# Reshaping an antibody Fv against the Hop2 winged helix domain

The target is the Homologous-pairing protein 2 (Hop2) winged helix domain-containing protein: MADSQANSVPRQPGEPPPEQVYAEMNPCEPYSVSNIVDTFEDTSRWTVQRRLNTLVEDGKISKKKHGENRVSYWIPK

The starting binder is an antibody Fv: VH: QVQLVQSGAEVKKPGSSVKVSCKVSGGSIRKLTLNWVRQAPGQGLEWMGRIIPSDGDTNYAQKFQGRVTITADESTSTAYMELSSLRSEDTAVYYCARDSNDYPADIWGQGTMVTVSS VL: DIQMTQSPSSLSASVGDRVTITCQASQDIDSSLNWYQHKPGKAPNLLISDATKLATGVPSRFSGSGSGTHFTFTISSLQPEDIATYYCQHSDFYSPSTFGQGTKLEIK

A model of the two together, with the target as the first chain:
């Protein structure tokens, strides 16, 4: 049901909720913070990082740290 | 509401270690990111490190790398900062602070005075 | 680690004055900069996050601007309760954070 939300993803200034960040992700595809930030207008990298980590804590996405500042996020199968 | 309650003041000798605790009440420690910040007398704020308890990821300021260890214990809802090889310049007030989903460091502990006397 | 240089180191102003403090990062940090107020004997208090975002409950006389390497913090009309030391901070989730050296603000 994320497909219907993807067609009308709102542009929000700076404060997207976690579910809007989730809506930008396709299942089983890896994303960086930068990949996600690029889909929002006026949203900082820090804000997106917080939303992604909320999603990880809630069990909605997984993450893997590849190096000092490289982290991938994805919706698991 | 979330509160951060730190352990009491300590007096330490040079060369020893100190372990300061930060107990999280009113929420799950796994849902927080915790920072440690200190301030020596007459000096500015100094960020020491951060832990993300949900995956154990830590990050430390280069100045403290090798001397500081930050851990979290979910069963007691408590984070710890251990600083080893203490010197007189490590005399400071040590704070823990949490990041929320919307704001960095919006809730702080009361601070723990650590005195290192030669 | 990124270096944060604050200016001035101290400042004296009258009630009602416009006060400006600057912060320079050693490299591009986009908008990942916070401003704190710190009074002796108390924990620091967040005023502004992400360069411009006013924290909850913080009076509107406080503001921030800038991006990249140069940032400005402004108090539009100084109040007696604004006596404090002010700090900028670079903060990013997966890299070390750094505070500026602080600006001590006094009222004439």
């Amino acid at each position: 049901m994320a497909d219907s939300q993807a067609n009308s993803v709102p542009r929000q200034p700076g404060e997207p909720p976690p579910e809007q960040v989730y809506a930008e992700m396709n299942p089983c595809e890896p994303y960086s913070v930068s990949n996600i930030v690029d889909t929002f207008e006026d949203t900082s990298r820090w804000t997106v990082q917080r939303r992604l980590n909320t999603l990880v804590e809630d069990g909605k996405i997984s993450k893997k740290k590849h190096g000092e500042n490289r982290v991938s996020y994805w919706i698991p199968k | 509401q979330v509160q951060l309650v730190q352990s009491g003041a300590e007096v330490k000798k040079p060369g020893s270690s100190v372990k300061v605790s930060c107990k999280v009440s009113g929420g799950s420690i796994r849902k927080l990111t915790l920072n440690w910040v200190r301030q020596a007398p007459g000096q500015g704020l100094e960020w020491m490190g951060r832990i993300i308890p949900s995956d154990g990821d830590t990050n430390y300021a280069q100045k403290f790398q090798g001397r500081v260890t930050i851990t979290a214990d979910e069963s007691t809802s408590t984070a710890y900062m251990e600083l080893s090889s203490l010197r007189s310049e490590d005399t400071a007030v040590y704070y823990c602070a949490r990041d929320s989903n919307d704001y960095p460091a919006d809730i702080w502990g009361q601070g723990t005075m650590v005195t290192v006397s030669s | 680690d990124i270096q944060m240089t604050q200016s001035p180191s101290s400042l004296s102003a009258s009630v009602g004055d416009r006060v400006t403090i600057t912060c320079q990062a050693s490299q591009d940090i986009d908008s990942s900069l916070n401003w704190y107020q710190h009074k002796p004997g108390k924990a620091p208090n967040l005023l502004i996050s992400d360069a411009t975002k006013l924290a909850t409950g913080v009076p509107s006389r406080f503001s921030g601007s800038g991006s990249g390497t140069h940032f400005t913090f402004t108090i539009s009309s100084l109040q007696p309760e604004d006596i404090a030391t002010y700090y900028c901070q670079h903060s990013d989730f997966y890299s070390p954070s750094t505070f500026g050296q602080g600006t001590k603000l006094e009222i004439k």

The site centres on a target helix bearing Arg45, Trp46, Gln49, Arg50, Arg51 and Asn53, with Lys63 and Lys65 on a nearby strand. It offers abundant positive charge and an aromatic surface. Initially, VH CDR-H3 contacts Trp46, Arg50 and Arg51, VH CDR-H2 pairs with the lysines, and VL CDR-L3 lies along the helix.

Binder residues are labelled VH or VL and numbered sequentially along each chain; unlabelled residues belong to the target. Each variant is made from, and compared with, the baseline, the best design so far. All structures, and all verdicts on whether binding rises, falls or holds, are computed rather than measured.

## VH serine 54 to arginine, VL serine 31 to glutamate

If the binder receives these substitutions, it is predicted to bind less strongly. VH Ser54 in CDR-H2 only grazes Glu57, and VL Ser31 in CDR-L1 has no steady contact. Arginine might pair with Glu57, but the variant cannot be placed reliably, leaving the cause unknown. The baseline stays.

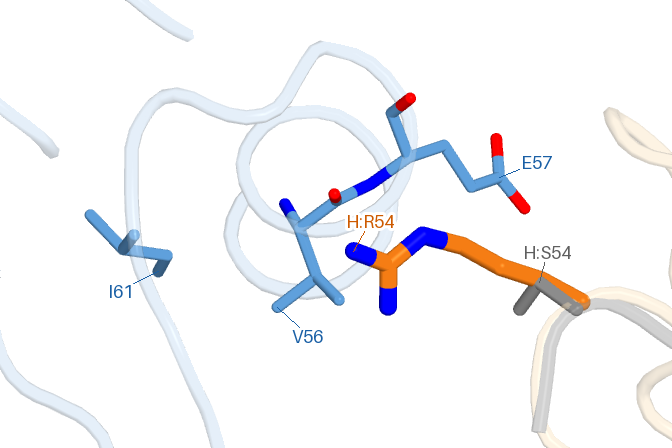
VH Ser54 to Arg near Val56, Glu57 and Ile61, overlaid on the baseline pose, with the old side chain gray, the new orange and target residues blue. Throughout, dashed lines are the polar contacts of just the one model drawn; only those that persist from model to model count as bonds in the text.

## VH lysine 31 to tyrosine, VH leucine 32 to phenylalanine, VL serine 91 to threonine

After these substitutions, predicted affinity is about the same. In CDR-H1, VH Tyr31 trades a salt bridge with Asp58 for a backbone hydrogen bond to Arg50, which VH Phe32 just brushes. VL Thr91 loses a faint touch on Trp46, while VH CDR-H3 gains backbone hydrogen bonds there. Gains and losses may cancel, and the baseline stays.

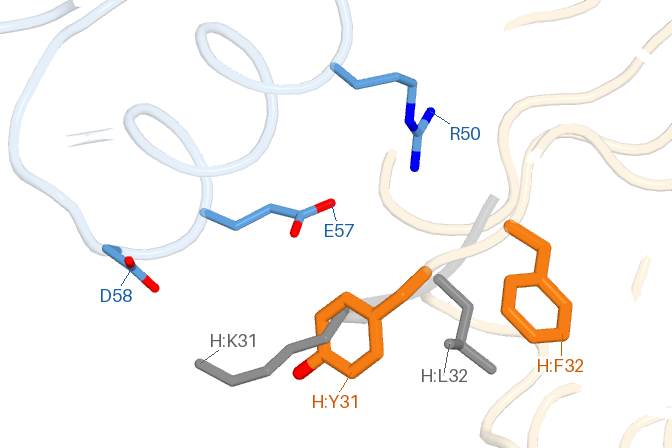
VH Lys31 to Tyr and Leu32 to Phe, with Arg50, Glu57 and Asp58.

## VH aspartate 55 to valine, VL phenylalanine 93 to tyrosine

Carrying this pair, the binder forms a modelled interaction that roughly matches the baseline's. VL Tyr93 keeps the ring's packing against Gln49, Arg50 and Asn53, adding hydrogen bonds to Gln49 and Asn53. VH Val55 cannot keep the salt bridge to Lys63, and VH Asp57 loses Lys65, perhaps offsetting that gain. Neither substitution is kept.

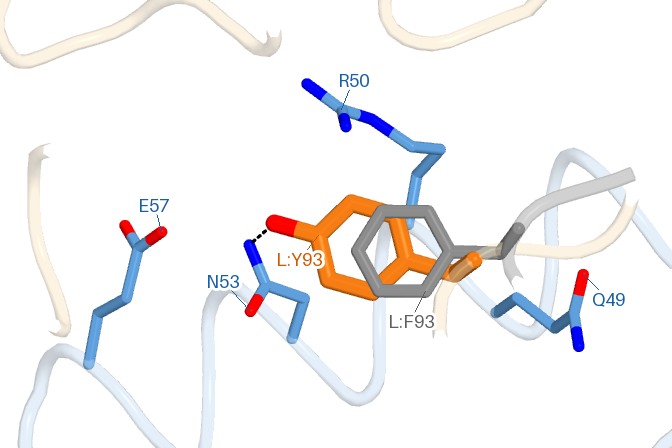
VL Phe93 to Tyr, with Gln49, Arg50, Asn53 and Glu57.

## VH leucine 32 to valine, VL phenylalanine 93 to histidine

Under these substitutions, predicted binding is essentially unaffected. VH Val32 hardly reaches Arg50. The smaller, polar ring of VL His93 rests on Trp46, Gln49 and Arg50 and hydrogen-bonds to Asn53. VL Asp92 loses Gln49 and yields its Arg45 salt bridge to VL Asp30. Contacts seem merely redistributed, and the baseline stays.

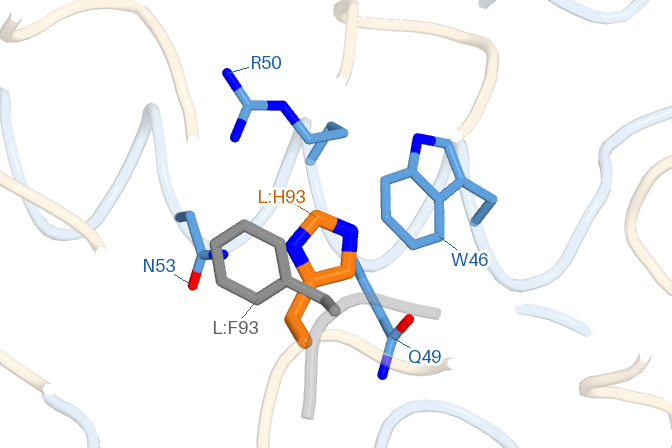
VL Phe93 to His, with Trp46, Gln49, Arg50 and Asn53.

## VH asparagine 101 to aspartate, VL aspartate 30 to glutamate

This pair seems to enhance predicted affinity. VH Asp101 in CDR-H3 gives up asparagine's hydrogen bond to Thr54, keeps the backbone bond to Arg51 and gains a salt bridge with Arg50. VL Glu30, one carbon longer than the previously unengaged aspartate, forms a salt bridge with Arg45. Both complement the basic helix, though their shares cannot be separated. This becomes the baseline.

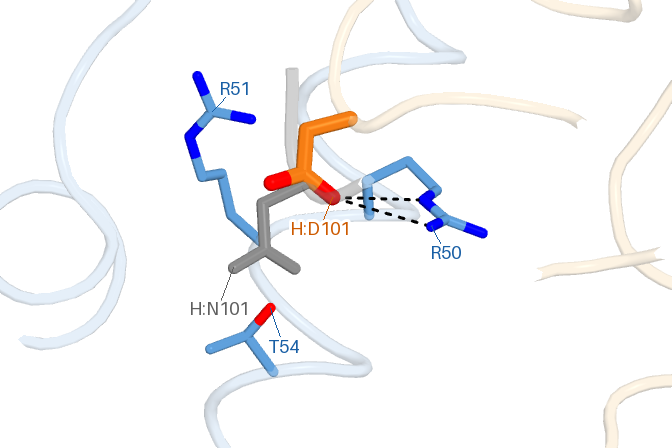
VH Asn101 to Asp, with Arg50, Arg51 and Thr54.

## VL serine 32 to aspartate, VL serine 91 to lysine

With these substitutions, the binder is expected to bind more strongly. Both serines only skim the target. VL Asp32 now packs against Arg45 and forms a salt bridge with it, while VL Lys91 lies against Trp46, whose ring can suit a long aliphatic chain. VL Asp50 also gains a hydrogen bond to the Trp46 backbone. Both are carried into the new baseline.

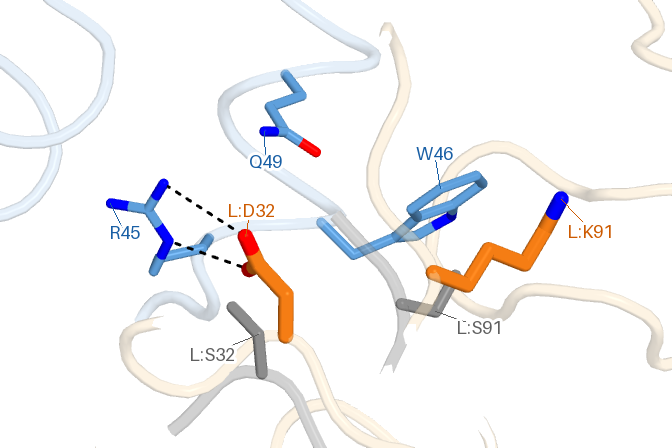
VL Ser32 to Asp and Ser91 to Lys, with Arg45, Trp46 and Gln49.

## VL aspartate 50 to asparagine, VL phenylalanine 93 to threonine

After these changes, predicted affinity is much lower, and no dependable pose emerges. In the baseline, VL Asp50 in CDR-L2 hydrogen-bonds to the backbone of Arg45 and Trp46, while VL Phe93 covers the helix. A neutral amide may hold that backbone less well, and threonine offers less packing surface. Both are discarded.

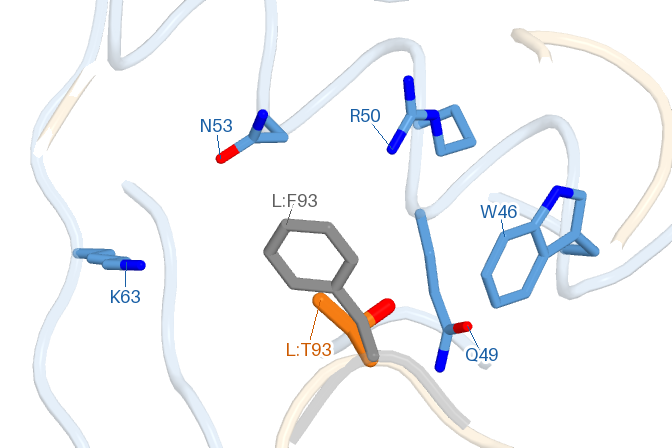
VL Phe93 to Thr overlaid on the baseline pose, with Trp46, Gln49, Arg50, Asn53 and Lys63.

## VH isoleucine 52 to lysine, VH proline 104 to valine

Carrying these substitutions, the binder has a far weaker modelled interaction than the baseline, with an uncertain pose. VH Ile52 has no steady contact to lose, but lysine adds positive charge near a basic surface. VH Pro104 packs against Trp46, and replacing its ring may also loosen CDR-H3. The baseline stays.

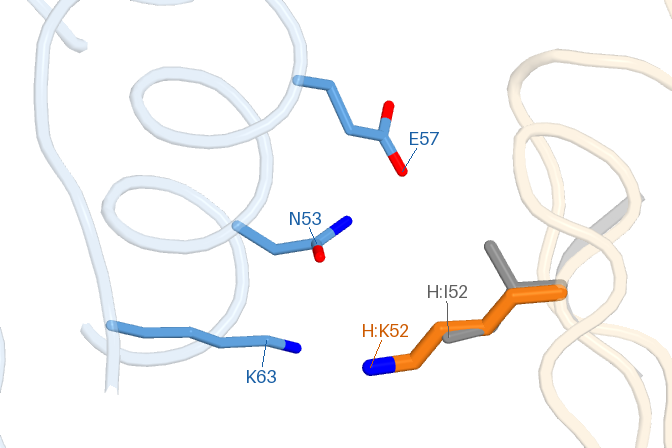
VH Ile52 to Lys overlaid on the baseline pose, with Asn53, Glu57 and Lys63.

## VL glutamate 30 to serine, VL phenylalanine 93 to proline

Under this pair, predicted binding is worse. VL Ser30 still touches Arg45 but cannot form glutamate's salt bridge. VL Pro93 packs against Trp46 and Gln49, abandoning Arg50 and Asn53. Lost charge pairing and reduced coverage of the helix could each contribute. Neither is kept.

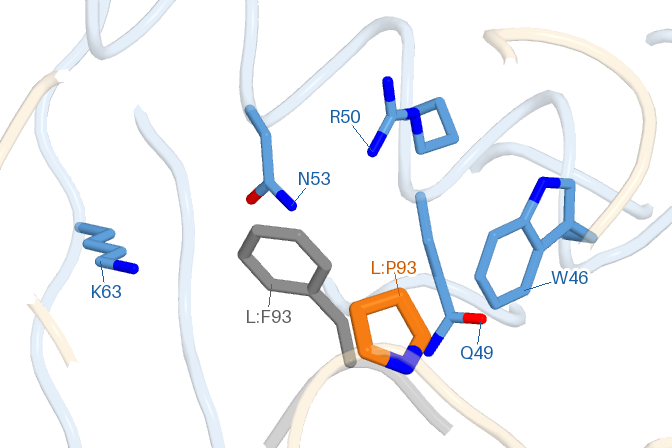
VL Phe93 to Pro, with Trp46, Gln49, Arg50, Asn53 and Lys63.

## VH aspartate 101 to serine, VH aspartate 102 to alanine, VL phenylalanine 93 to leucine

This combination seems to diminish predicted affinity. The short, neutral VH replacements only graze the target, forfeiting the salt bridges to Arg50 and Arg51. VL Leu93 packs against Trp46, Gln49 and Asn53, so the stripped CDR-H3 charges are the likelier cause. The baseline stays.

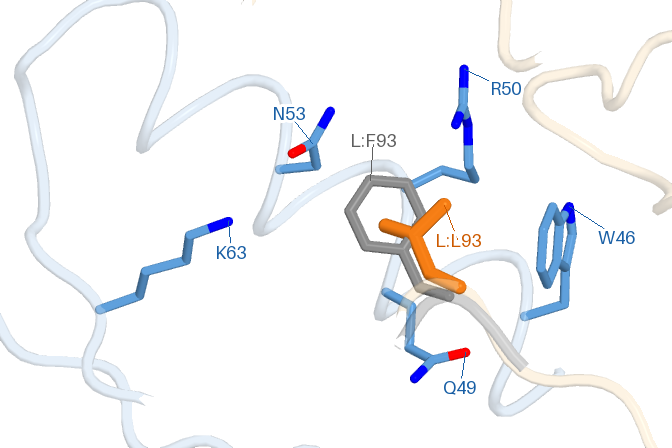
VL Phe93 to Leu, with Trp46, Gln49, Arg50, Asn53 and Lys63.

## VH threonine 33 to asparagine, VH serine 54 to leucine, VH proline 104 to alanine

Edited this way, the binder is predicted to bind far less strongly, and its position is unresolved. In the baseline, the VH Thr33 and VH Ser54 hydroxyls can account for hydrogen bonds to Arg50 and Glu57 respectively. Asparagine changes the geometry, leucine has no polar group, and alanine offers Trp46 less surface than proline. Any could matter; all are dropped.

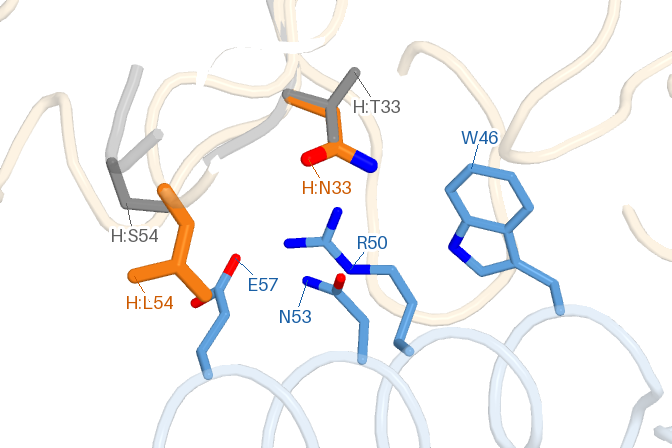
VH Ser54 to Leu and Thr33 to Asn overlaid on the baseline pose, with Trp46, Arg50, Asn53 and Glu57.

## VH proline 104 to glutamine, VL aspartate 32 to glutamate

After these substitutions, predicted affinity is much lower. Yet VH Gln104 still packs against Trp46, and VL Glu32 retains the Arg45 salt bridge, so their contacts do not explain the drop. VH Asp102 shifts from Glu15 and Thr47 toward Pro13 and Gly14, suggesting that CDR-H3 rearranges without its proline. The baseline stays.

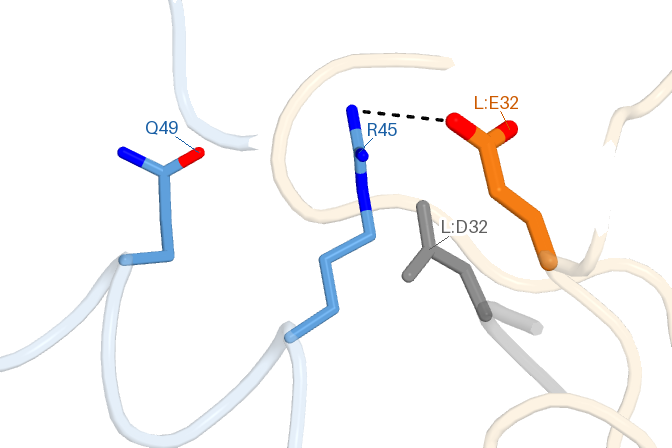
VL Asp32 to Glu, with Arg45 and Gln49.

## VH aspartate 101 to tyrosine

Carrying this substitution, the binder forms a far weaker predicted interaction than the baseline. VH Tyr101 packs against Arg50 and Arg51 and keeps the backbone bond to Arg51, but the Arg50 salt bridge disappears, as does the VL Asp50 bond to Trp46. This lone change suggests that aromatic bulk cannot replace a compact acid here. Aspartate stays.

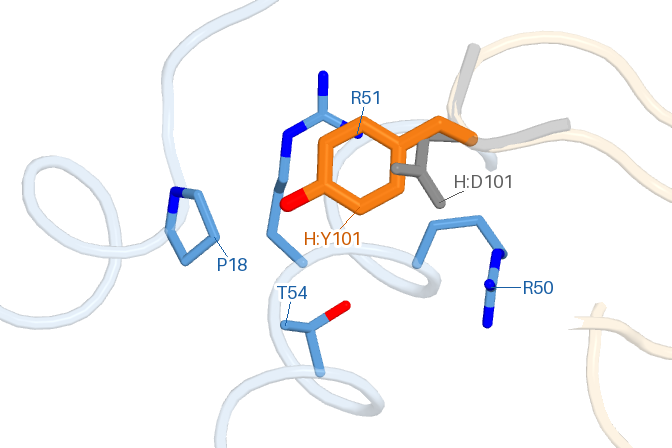
VH Asp101 to Tyr, with Pro18, Arg50, Arg51 and Thr54.

## VH isoleucine 52 to valine, VH proline 104 to lysine

Under this pair, predicted binding is much worse, with no trustworthy pose. VH Val52 only trims a side chain lacking steady contact. Suspicion therefore falls on VH Lys104, which replaces a rigid ring against Trp46 with a flexible, positive chain. Both are discarded.

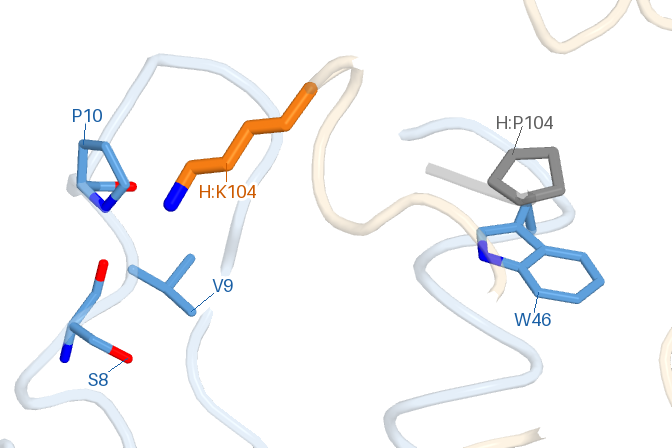
VH Pro104 to Lys overlaid on the baseline pose, with Ser8, Val9, Pro10 and Trp46.

## VL phenylalanine 93 to leucine

Alone, this substitution seems to enhance predicted affinity. VL Leu93 gives up packing on Arg50 but adds Trp46 and a backbone hydrogen bond to Gln49, while neighbouring VL Tyr94 gains a bond to Asn53. A branched hydrophobe may fit the helix better than a flat ring. This also points to the two VH substitutions as the problem in the earlier variant containing VL Leu93. It becomes the baseline.

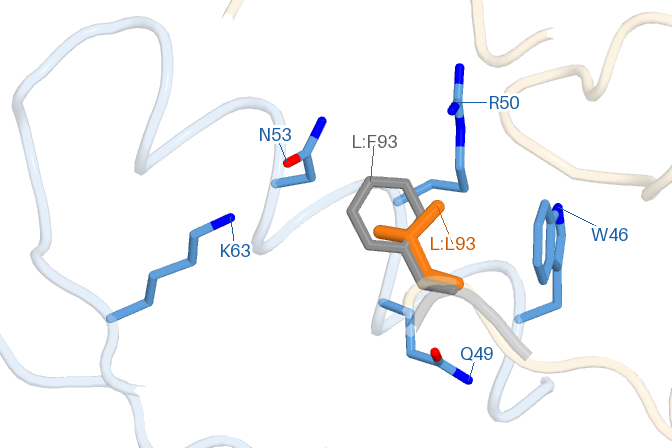
VL Phe93 to Leu, with Trp46, Gln49, Arg50, Asn53 and Lys63.

## VH isoleucine 52 to phenylalanine, VH aspartate 55 to asparagine, VH alanine 105 to serine

Given these substitutions, the binder is expected to bind more strongly, although their own contacts do not explain why. VH Phe52 brushes Asn53 instead of Glu57, VH Ser105 makes no steady contact, and the CDR-H2 salt bridges to Lys63 and Lys65 vanish. Elsewhere, VL Asp50 gains packing against Trp46 and VL Leu93 against Arg50, so the benefit may be indirect. All three enter the baseline.

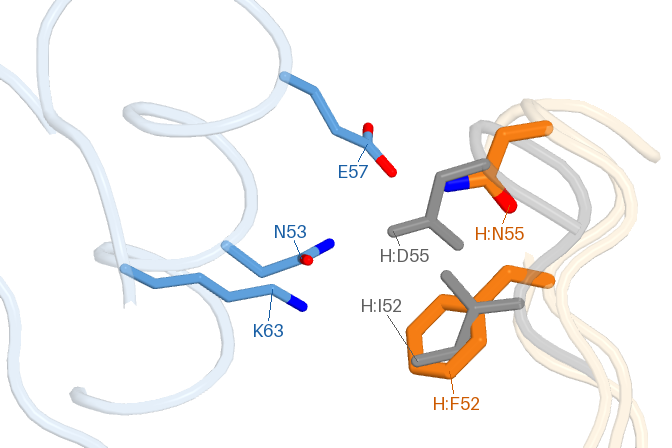
VH Ile52 to Phe and Asp55 to Asn, with Asn53, Glu57 and Lys63.

## VH proline 104 to glycine, VL glutamate 30 to tyrosine

After this pair, predicted affinity is far lower, and the complex cannot be modelled with confidence. Glycine removes the ring against Trp46 and frees the CDR-H3 backbone. VL Tyr30 replaces an acid resting on Arg45 with neutral bulk. Either could be responsible, and the baseline stays.

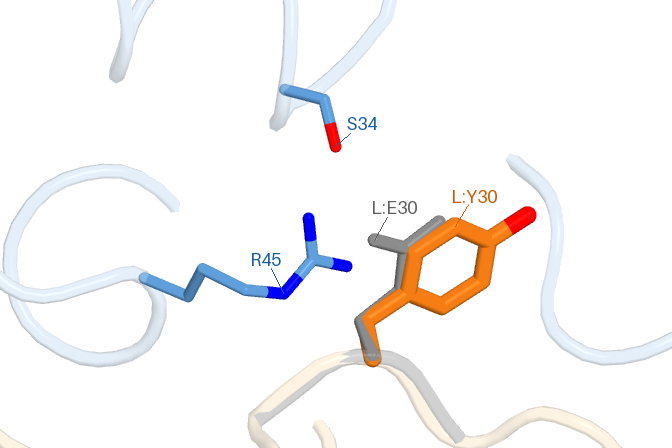
VL Glu30 to Tyr overlaid on the baseline pose, with Ser34 and Arg45.

## VH aspartate 101 to serine, VL aspartate 50 to asparagine, VL tyrosine 94 to leucine

Carrying these substitutions, the binder has a much weaker computed interaction than the baseline. VH Ser101 loses the Arg50 salt bridge, and VL Asn50 leaves Trp46 for the Arg45 backbone. VL Leu94, lacking tyrosine's hydroxyl, trades hydrogen bonds with Asn53 and Lys63 for contacts with Lys65 and Val71. The losses may compound, and none of these is kept.

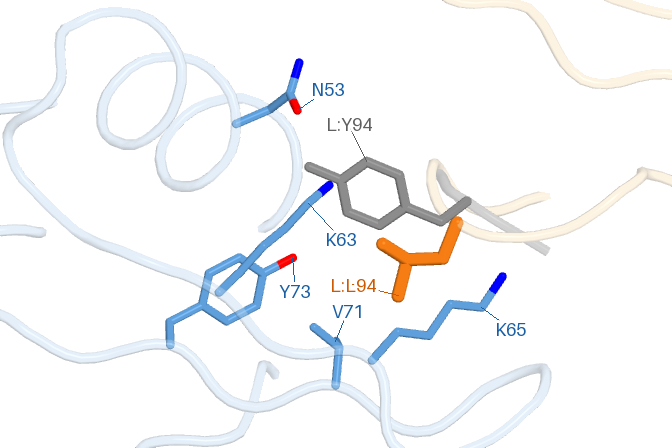
VL Tyr94 to Leu, with Asn53, Lys63, Lys65, Val71 and Tyr73.

## What this target wants from a binder

The best design carries VH Phe52, Asn55, Asp101 and Ser105 with VL Glu30, Asp32, Lys91 and Leu93. It has a confidently modelled interface and is predicted to bind far better than the start: VH: QVQLVQSGAEVKKPGSSVKVSCKVSGGSIRKLTLNWVRQAPGQGLEWMGRIFPSNGDTNYAQKFQGRVTITADESTSTAYMELSSLRSEDTAVYYCARDSDDYPSDIWGQGTMVTVSS VL: DIQMTQSPSSLSASVGDRVTITCQASQDIESDLNWYQHKPGKAPNLLISDATKLATGVPSRFSGSGSGTHFTFTISSLQPEDIATYYCQHKDLYSPSTFGQGTKLEIK

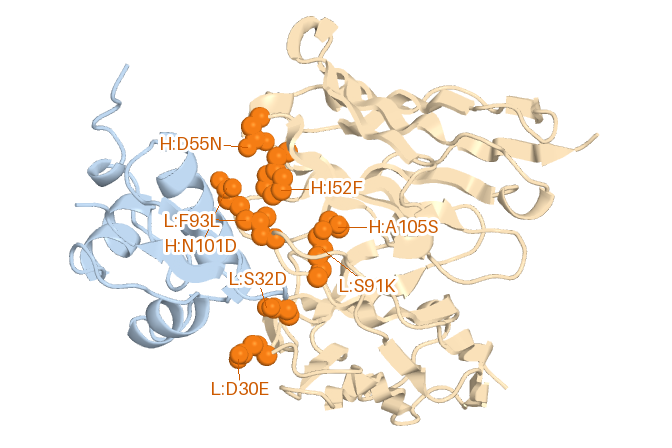
The final complex, with the target pale blue, the binder pale orange and side chains that differ from the start as orange spheres.

The predictions favor acids facing the helix's arginines: VH Asp101 at Arg50, VH Asp102 at Arg51, and VL Asp32 at Arg45, supported by VL Glu30. They favor surrounding Trp46 with VH Pro104, VL Lys91 and the branched, hydrophobic VL Leu93, while VL Asp50 holds its backbone. Hydroxyl-bearing VH Thr33, VH Ser54 and VL Tyr94 supply further hydrogen bonds. The CDR-H2 salt bridges to the strand lysines appear dispensable.

The predictions disfavor neutralizing the CDR-H3 acids, especially with bulk at VH 101. Every variant replacing VH Pro104 or VL Asp50 also fares far worse, although always alongside other substitutions. Above all, the models favor keeping CDR-H3 rigid at Trp46 and acidic where it meets the arginines.